# Editing a nanobody against a DUF1902 protein

The target was a DUF1902 domain-containing protein from Hyphomicrobiales.

Target sequence: MVIPGGHIAPMPFTVTVCHDEEEGVWFVHSSDLPGLNVEATTLDALIEVITDVVPDLVATNIPDRNGLGPMISVCVQHVVNTPRADAA

Starting nanobody, numbered sequentially along the chain: QVQLQESGGGLVQAGGSLRLSCAASGTIISSNPMGWYRQAPGKEREFVATIVPGDAIIYADSVKGRFTISRDNAKNTVYLQMNSLKPEDTAVYYCAVHRSLSGIYPSGADYWGQGTQVTVSS

Co-folded model of the target and the binder:
Amino acid sequence: MVIPGGHIAPMPFTVTVCHDEEEGVWFVHSSDLPGLNVEATTLDALIEVITDVVPDLVATNIPDRNGLGPMISVCVQHVVNTPRADAA
Amino acid sequence: QVQLQESGGGLVQAGGSLRLSCAASGTIISSNPMGWYRQAPGKEREFVATIVPGDAIIYADSVKGRFTISRDNAKNTVYLQMNSLKPEDTAVYYCAVHRSLSGIYPSGADYWGQGTQVTVSS
């Protein structure tokens, strides 16, 4: 995404989380922040660990981090799958 | 004081499995982040996995889906189940205790075990 004047606005890191019903855990399914592989029994615990480890992961895995500004933003999303009303 | 004793290392063929154990004394493993790290010859020590109070778990990319960290609070012992082993998993594996999650990458533990050798042959 490009803002007029040639500067790129800071974008949040996006983290997709899922719940494994058989194992009873929430886990990071995908992330545009490299190295974020976390699971926990509750969503709140998962977000807490994500918050705790993201600064180290950015420092370790993001080579051009000078463009990120003083705060790191993380968008956490959860995909919900629901059956269609016209399925069996 | 805090002492960590790793065991379970050895020689295994690629595709095989090993289970590492870390018996702890002088600390309560349910109250602190506990982790596994490894160091291959000529390389820096790298993060493998951490389990935190409340049983949240963090894995490195290189081991996700193949390794499982767990603990037995009654035995004050942390485990690393290693499946689908590859030659690049060859390293000395260290158990570690942290005071916090700060500095787990690449390695910022407060206490370390002596290590156990894992060798994966092709």

Every structure and binding effect described here came from prediction rather than measurement.

## Histidine 98 to phenylalanine, tyrosine 105 to phenylalanine

The first variant put two phenylalanines into the binder's CDR3 loop, where His98 had no stable contact and Tyr105 lay against the target's Asp56 and Leu57. The predicted effect was neutral, so the starting design remained the baseline. Phe98 found no steady partner and Phe105 kept the same neighbours, suggesting that the tyrosine hydroxyl added little in this setting.

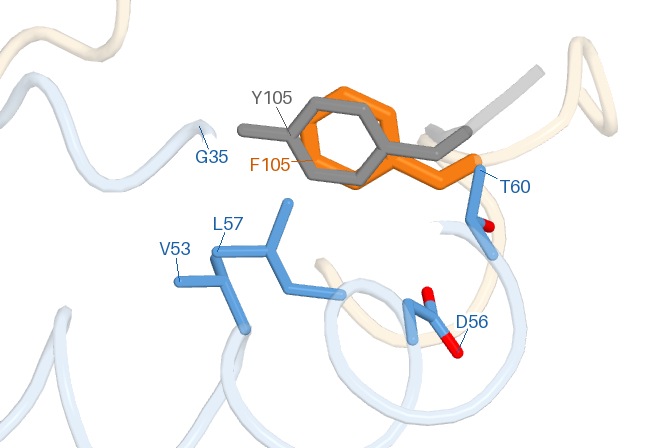
Tyrosine 105 to phenylalanine, with the old side chain gray, the new one orange and target residues, including Asp56 and Leu57, blue. Dashes in these pictures mark polar contacts in a single prediction; the description keeps to bonds found in a majority of the models.

## Tyrosine 59 to histidine, serine 102 to lysine

The binder's Tyr59, in CDR2, hydrogen-bonded through its backbone to target Asn37, while Ser102 grazed target Asp56. With histidine and lysine there, the variant ranked about level, and the baseline stood. His59 kept the backbone bonds, as many residues probably could, and leaned on Asn37 while binder Lys64 stopped doing so. Lys102 remained peripheral.

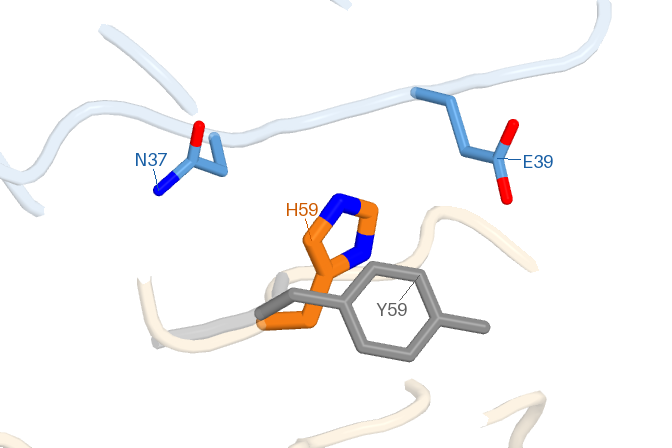
Tyrosine 59 to histidine, beside target Asn37 and Glu39.

## Isoleucine 58 to methionine, glycine 103 to arginine

Methionine replaced Ile58, which touched the target's Val38 and Val49, and arginine replaced Gly103, whose backbone bonded to target Asp56. This variant underperformed in silico and was dropped. Met58 traded Val49 for target Val53 and Leu57, Arg103 lost the backbone bond, and binder Tyr105 left Leu57. A long side chain at 103 may have unsettled the loop.

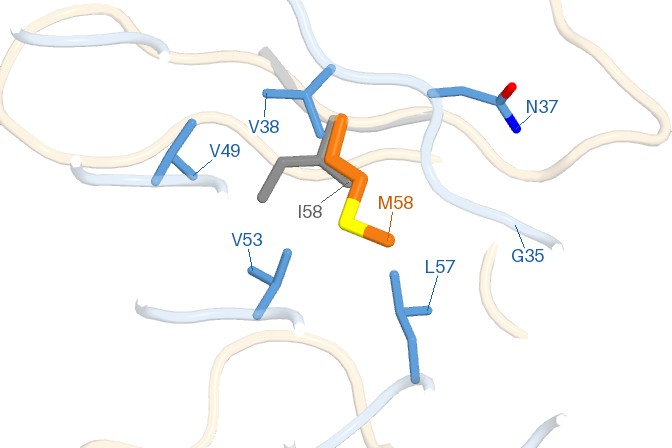
Isoleucine 58 to methionine, among target Val38, Val49, Val53 and Leu57.

## Isoleucine 57 to asparagine, glycine 103 to asparagine

Binder Ile57 rested on target Glu39 and paired with its backbone, while Gly103 bonded to target Asp56. Turning both into asparagine was predicted to diminish binding, so neither edit stayed. Yet both backbone bonds survived, Asn57 added a hydrogen bond to Glu39, and binder Tyr105 reached target Thr60. The contacts did not explain this decline.

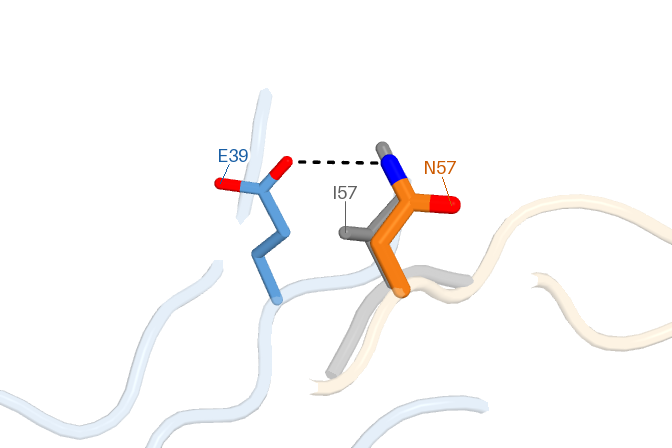
Isoleucine 57 to asparagine, next to target Glu39.

## Alanine 56 to isoleucine, isoleucine 58 to leucine

Both edits fell in CDR2, where Ala56 met target Ala40 and Ile58 met target Val38 and Val49. The variant ranked lower and was set aside. Ile56 exchanged Ala40, on the target's strand, for Ala45 and Val49 on its helix, and Leu58 added target Val53. Shape perhaps mattered more here than extra hydrophobic contact.

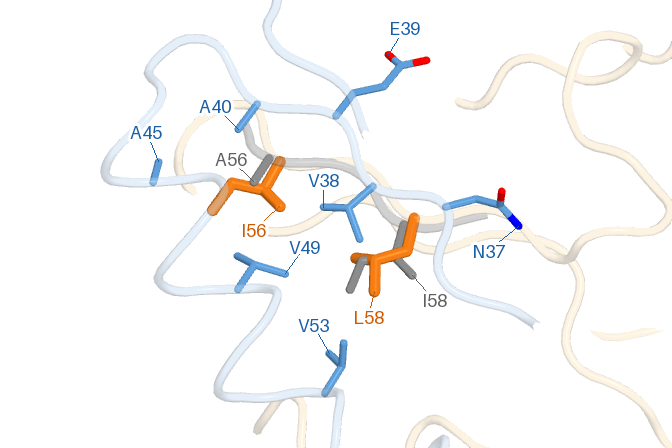
Alanine 56 to isoleucine and isoleucine 58 to leucine, with target Val38, Ala40, Ala45, Val49 and Val53.

## Alanine 56 to tryptophan, tyrosine 59 to phenylalanine

Tryptophan took the place of Ala56, beside target Ala40, and phenylalanine that of Tyr59, the backbone partner of target Asn37. The predicted effect was strongly negative, and the baseline held. The nanobody could not be placed reliably, leaving no contacts to interpret. Crowding by tryptophan was plausible, although the edits were not separated.

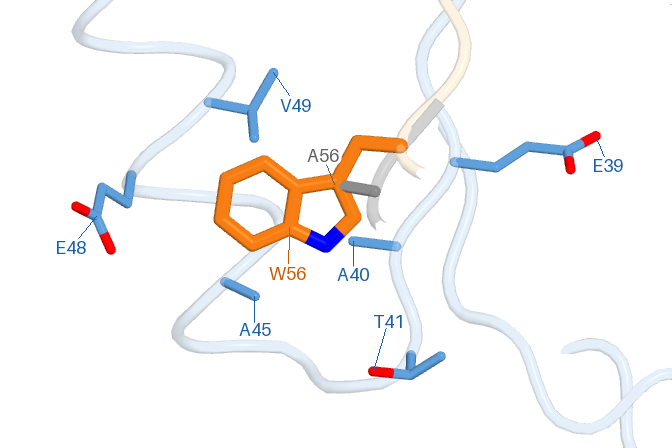
Alanine 56 to tryptophan, near target Ala40, Ala45 and Val49.

## Isoleucine 58 to phenylalanine, serine 102 to arginine

Binder Ile58, against target Val38 and Val49, became phenylalanine, and Ser102, just brushing target Asp56, became arginine. The pair was predicted to boost binding, and this variant became the baseline.

Phe58 settled on the target's Val53 and Leu57, and Arg102 lay against its Pro55. The binder's unedited Tyr105 gained contact with target Thr60 and Asn61, including a hydrogen bond to the latter. The rigid ring may have suited the hydrophobic helical surface while arginine helped seat CDR3, but neither edit could be credited alone.

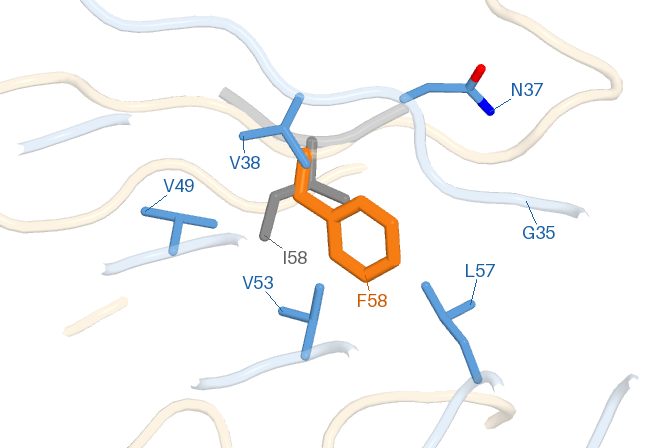
Isoleucine 58 to phenylalanine, among target Val38, Val49, Val53 and Leu57.

## Aspartate 55 to leucine, glycine 103 to asparagine

In the new baseline, Asp55 skimmed target Glu39, and Gly103 still bonded to target Asp56. With leucine and asparagine in their places, the variant ranked far lower and was discarded. No dependable bound arrangement emerged, so contacts offered no explanation, though asparagine at 103 had accompanied a decline before.

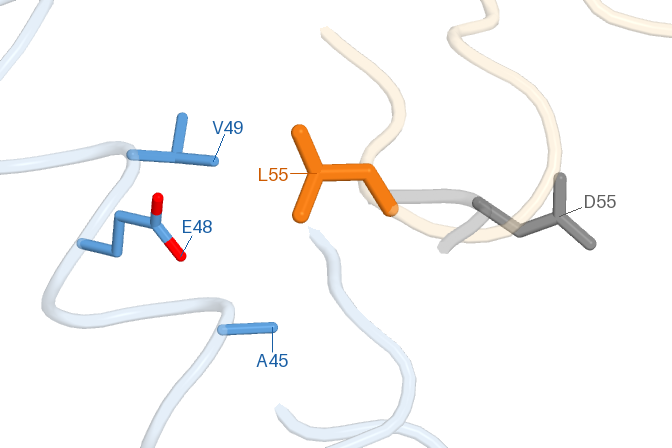
Aspartate 55 to leucine, with target Ala45, Glu48 and Val49.

## Glycine 54 to glutamine, tyrosine 105 to aspartate

Binder Gly54 scarcely reached target Thr41, whereas Tyr105 spread across target Asp56, Leu57, Thr60 and Asn61. The glutamine and aspartate variant underperformed badly in silico and was not kept. Gln54 made only glancing contacts, Asp105 held nothing steadily, and binder Pro106 left target Thr60. Exchanging a broad ring for a negative charge near Asp56 was the likelier cause.

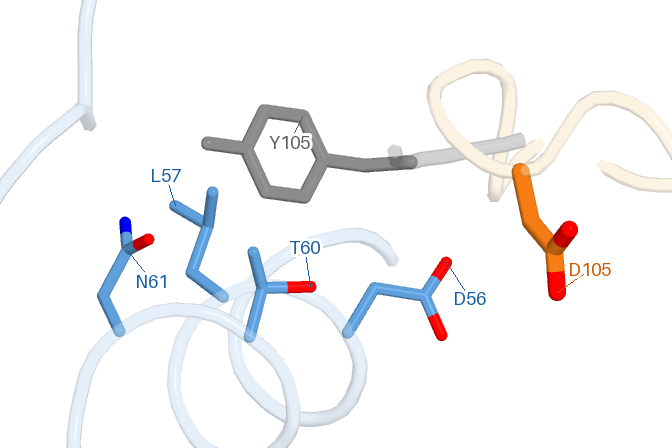
Tyrosine 105 to aspartate, facing target Asp56, Leu57, Thr60 and Asn61.

## Glycine 54 to alanine, leucine 101 to asparagine

Alanine replaced Gly54, at the fringe of target Thr41, and asparagine replaced Leu101, which covered target Val49, Asp52 and Val53. These edits were predicted to diminish binding sharply and were dropped. Ala54 only grazed target Ala45. Asn101 hydrogen-bonded to Asp52 but abandoned both valines, probably a poor trade, and binder Tyr105 loosened against target Asn61.

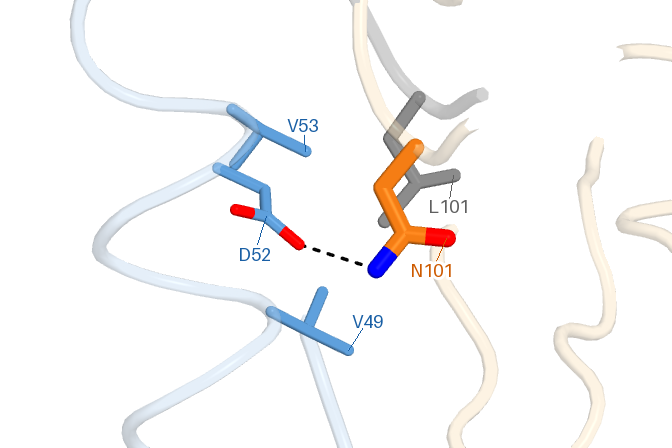
Leucine 101 to asparagine, beside target Val49, Asp52 and Val53.

## Arginine 102 to proline, proline 106 to glutamate

Within CDR3, Arg102 leaned on target Pro55, and Pro106 on target Thr60. Substituting proline and glutamate had a large negative predicted effect, leaving the baseline unchanged. Both contacts vanished, binder Leu101 left target Val49, and Tyr105 lost target Leu57 and its bond to Asn61. Removing one proline and adding another may have reshaped the loop.

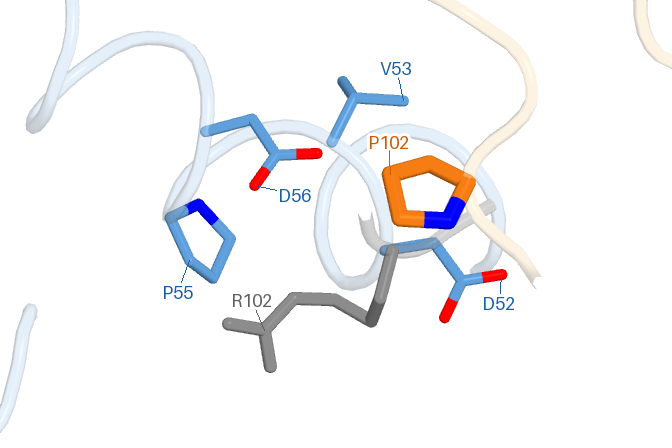
Arginine 102 to proline, near target Val53, Pro55 and Asp56.

## Arginine 102 to asparagine, glycine 103 to tyrosine

The binder neighbours Arg102 and Gly103, which engaged target Pro55 and Asp56, became asparagine and tyrosine. The variant ranked much lower and went no further. Asn102 lost Pro55, and Tyr103 gave up the backbone bond to Asp56 for target Asp52 and Val53. Binder Leu101 came off target Val49 and Asp52, suggesting that the ring had displaced it.

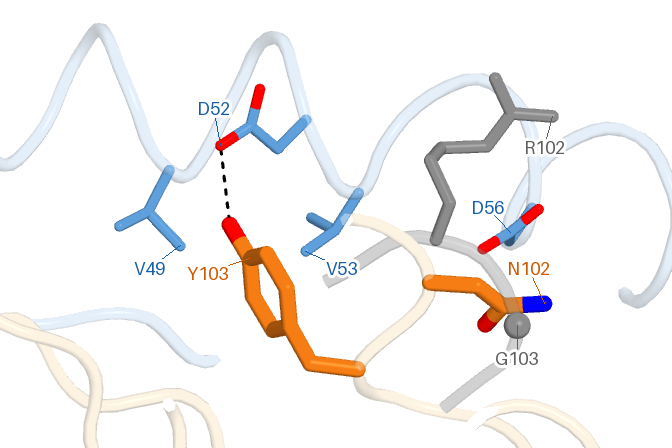
Arginine 102 to asparagine and glycine 103 to tyrosine, with the old binder overlaid on the new pose near target Asp52, Val53 and Asp56.

## Isoleucine 57 to glycine, proline 106 to alanine

These edits shrank binder Ile57, which lay on target Glu39, and Pro106, which lay on target Thr60. In silico the variant underperformed by a wide margin, and the baseline stayed. Gly57 retained only the backbone bond, Ala106 had no stable partner, and binder Tyr105 released target Asn61. Added flexibility in both loops may have compounded the lost packing.

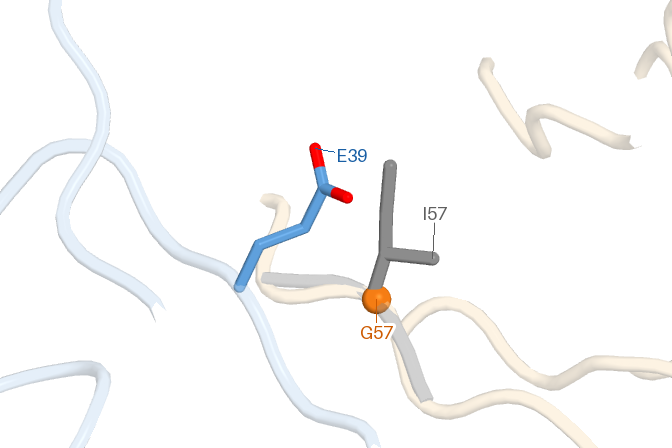
Isoleucine 57 to glycine, next to target Glu39.

## Leucine 101 to phenylalanine, glycine 103 to asparagine

Phenylalanine replaced Leu101, over target Val49, Asp52 and Val53, and asparagine replaced Gly103, the partner of target Asp56. The predicted effect was heavily negative, and both edits were discarded. The complex was too uncertain for its contacts to be read. Extra bulk against the helix was one possible cause.

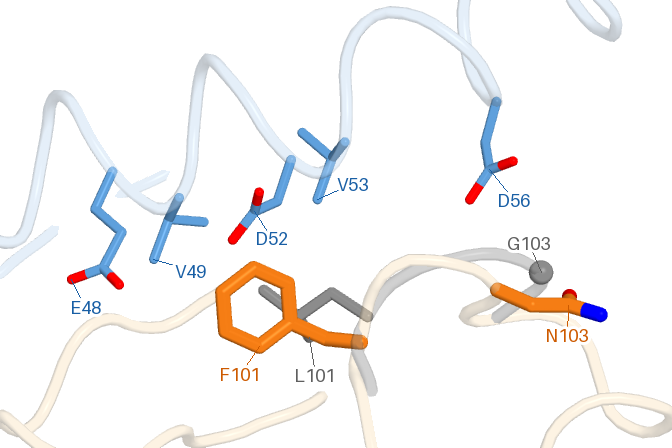
Leucine 101 to phenylalanine and glycine 103 to asparagine, with target Val49, Asp52, Val53 and Asp56.

## Leucine 101 to asparagine, proline 106 to tyrosine

Binder Leu101, on target Val49, Asp52 and Val53, became asparagine, while Pro106, on target Thr60, became tyrosine. This variant ranked far lower and was dropped. Asn101 again bonded to Asp52 and lost the valines. Tyr106 hydrogen-bonded to target Asp56 and Thr60, but binder Tyr105 lost packing against target Asp56 and Asn61. The new bonds apparently could not repay those losses.

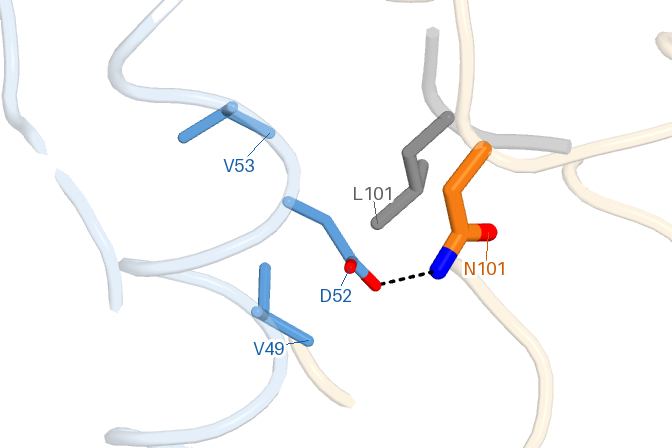
Leucine 101 to asparagine, facing target Val49, Asp52 and Val53.

## Arginine 102 to methionine, proline 106 to leucine

Methionine and leucine stood in for Arg102 and Pro106, the binder's contacts with target Pro55 and Thr60. They were predicted to diminish binding greatly and were not retained. Leu106 kept Thr60, but Met102 lost Pro55, binder Leu101 left target Val49, and Tyr105 left target Asn61. The replaced residues may have helped position their neighbours.

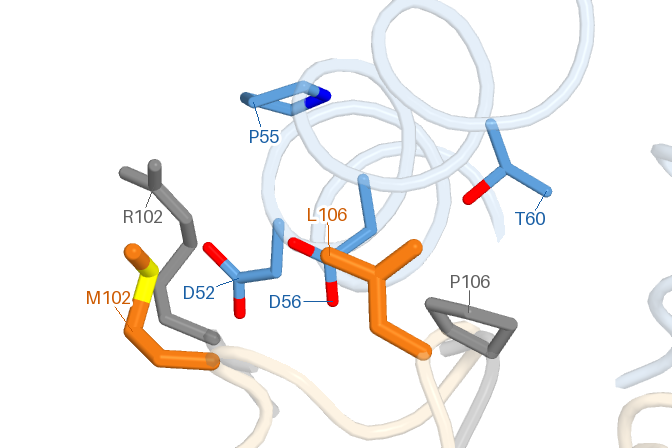
Arginine 102 to methionine and proline 106 to leucine, near target Pro55, Asp56 and Thr60.

## Valine 52 to phenylalanine, leucine 101 to arginine

Binder Val52, in CDR2, hardly reached target Val49, while Leu101 covered target Val49, Asp52 and Val53. With phenylalanine and arginine there, the variant outperformed the baseline in silico and replaced it.

Phe52 now covered both target valines, and Arg101 formed salt bridges with target Glu48 and Asp52. Binder Ile104 also gained a backbone bond to target Asp56. The edits seemed complementary, with the ring taking over leucine's hydrophobic role and arginine matching the nearby acids, although neither was tested alone.

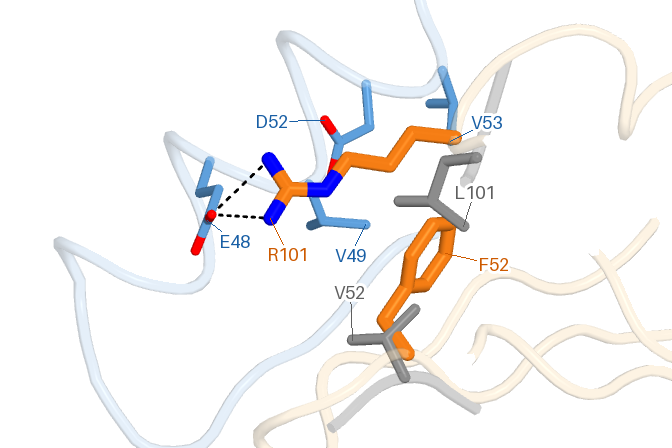
Valine 52 to phenylalanine and leucine 101 to arginine, against target Glu48, Val49, Asp52 and Val53.

## Phenylalanine 58 to leucine, tyrosine 105 to threonine

Binder Phe58 now touched target Val38, Val53 and Leu57, and Tyr105 spanned target Asp56, Leu57, Thr60 and Asn61. Changing them to leucine and threonine had a strongly negative predicted effect, so the baseline held. Leu58 kept Val53 but shifted toward target Leu36 and Asn37. Thr105 kept only Asp56, and binder Gly103 lost its backbone bond. The smaller side chains probably could not cover the same surface.

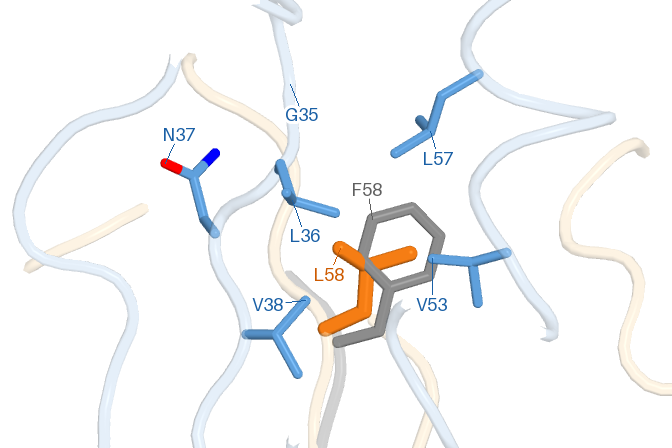
Phenylalanine 58 to leucine, among target Leu36, Asn37, Val38, Val53 and Leu57.

## Phenylalanine 52 to tyrosine, phenylalanine 58 to valine

Tyrosine replaced Phe52, on target Val49 and Val53, and valine replaced Phe58, on target Val38, Val53 and Leu57. The variant ranked much lower and was set aside. Val58 reached only Val38. Tyr52 left Val53 and hydrogen-bonded to target Asp52, which lost its salt bridge with binder Arg101. Lost hydrophobic cover and competition for Asp52 may both have contributed.

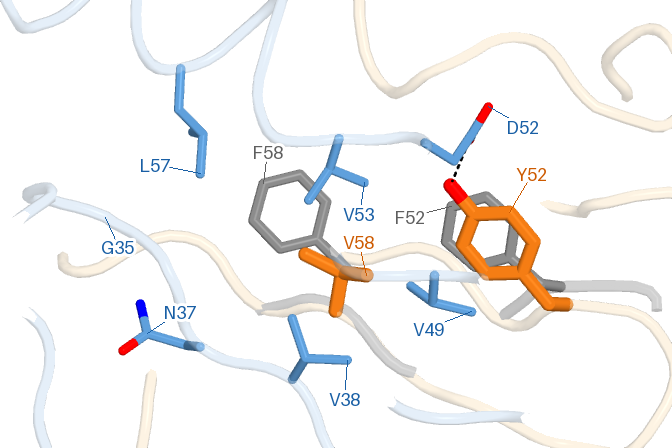
Phenylalanine 52 to tyrosine and phenylalanine 58 to valine, with target Val38, Val49, Asp52, Val53 and Leu57.

## The resulting design and the target's preferences

The best design carried valine 52 to phenylalanine, isoleucine 58 to phenylalanine, leucine 101 to arginine and serine 102 to arginine. It ranked far higher than the start, with a confidently predicted interface.

Final sequence: QVQLQESGGGLVQAGGSLRLSCAASGTIISSNPMGWYRQAPGKEREFVATIFPGDAIFYADSVKGRFTISRDNAKNTVYLQMNSLKPEDTAVYYCAVHRSRRGIYPSGADYWGQGTQVTVSS

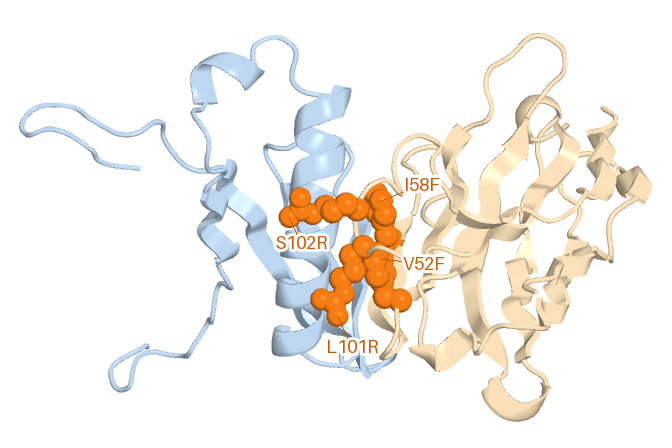
The whole final complex, with the target pale blue, the binder pale orange and the changed side chains as orange spheres.

The predictions favored phenylalanines at binder positions 52 and 58 over the target's hydrophobic Val38, Val49, Val53 and Leu57. Alongside these rings, they favored arginine at 101, facing target Glu48 and Asp52, and at 102, against target Pro55. The backbone of binder residues 57 and 59 paired with the target strand at Glu39 and Asn37, supported by framework Asp61 and Lys64. In CDR3, the backbone from Gly103 to Tyr105 held target Asp56, the tyrosine reached across to target Asn61, and Pro106 met target Thr60.

Variants ranked lower when they enlarged binder Ala56 or Gly103, replaced Ile57 or Pro106, or removed the ring at 58 or 105, although each of those edits came with another. Above all, the predictions favored keeping the hydrophobic surface covered over trading that cover for new hydrogen bonds.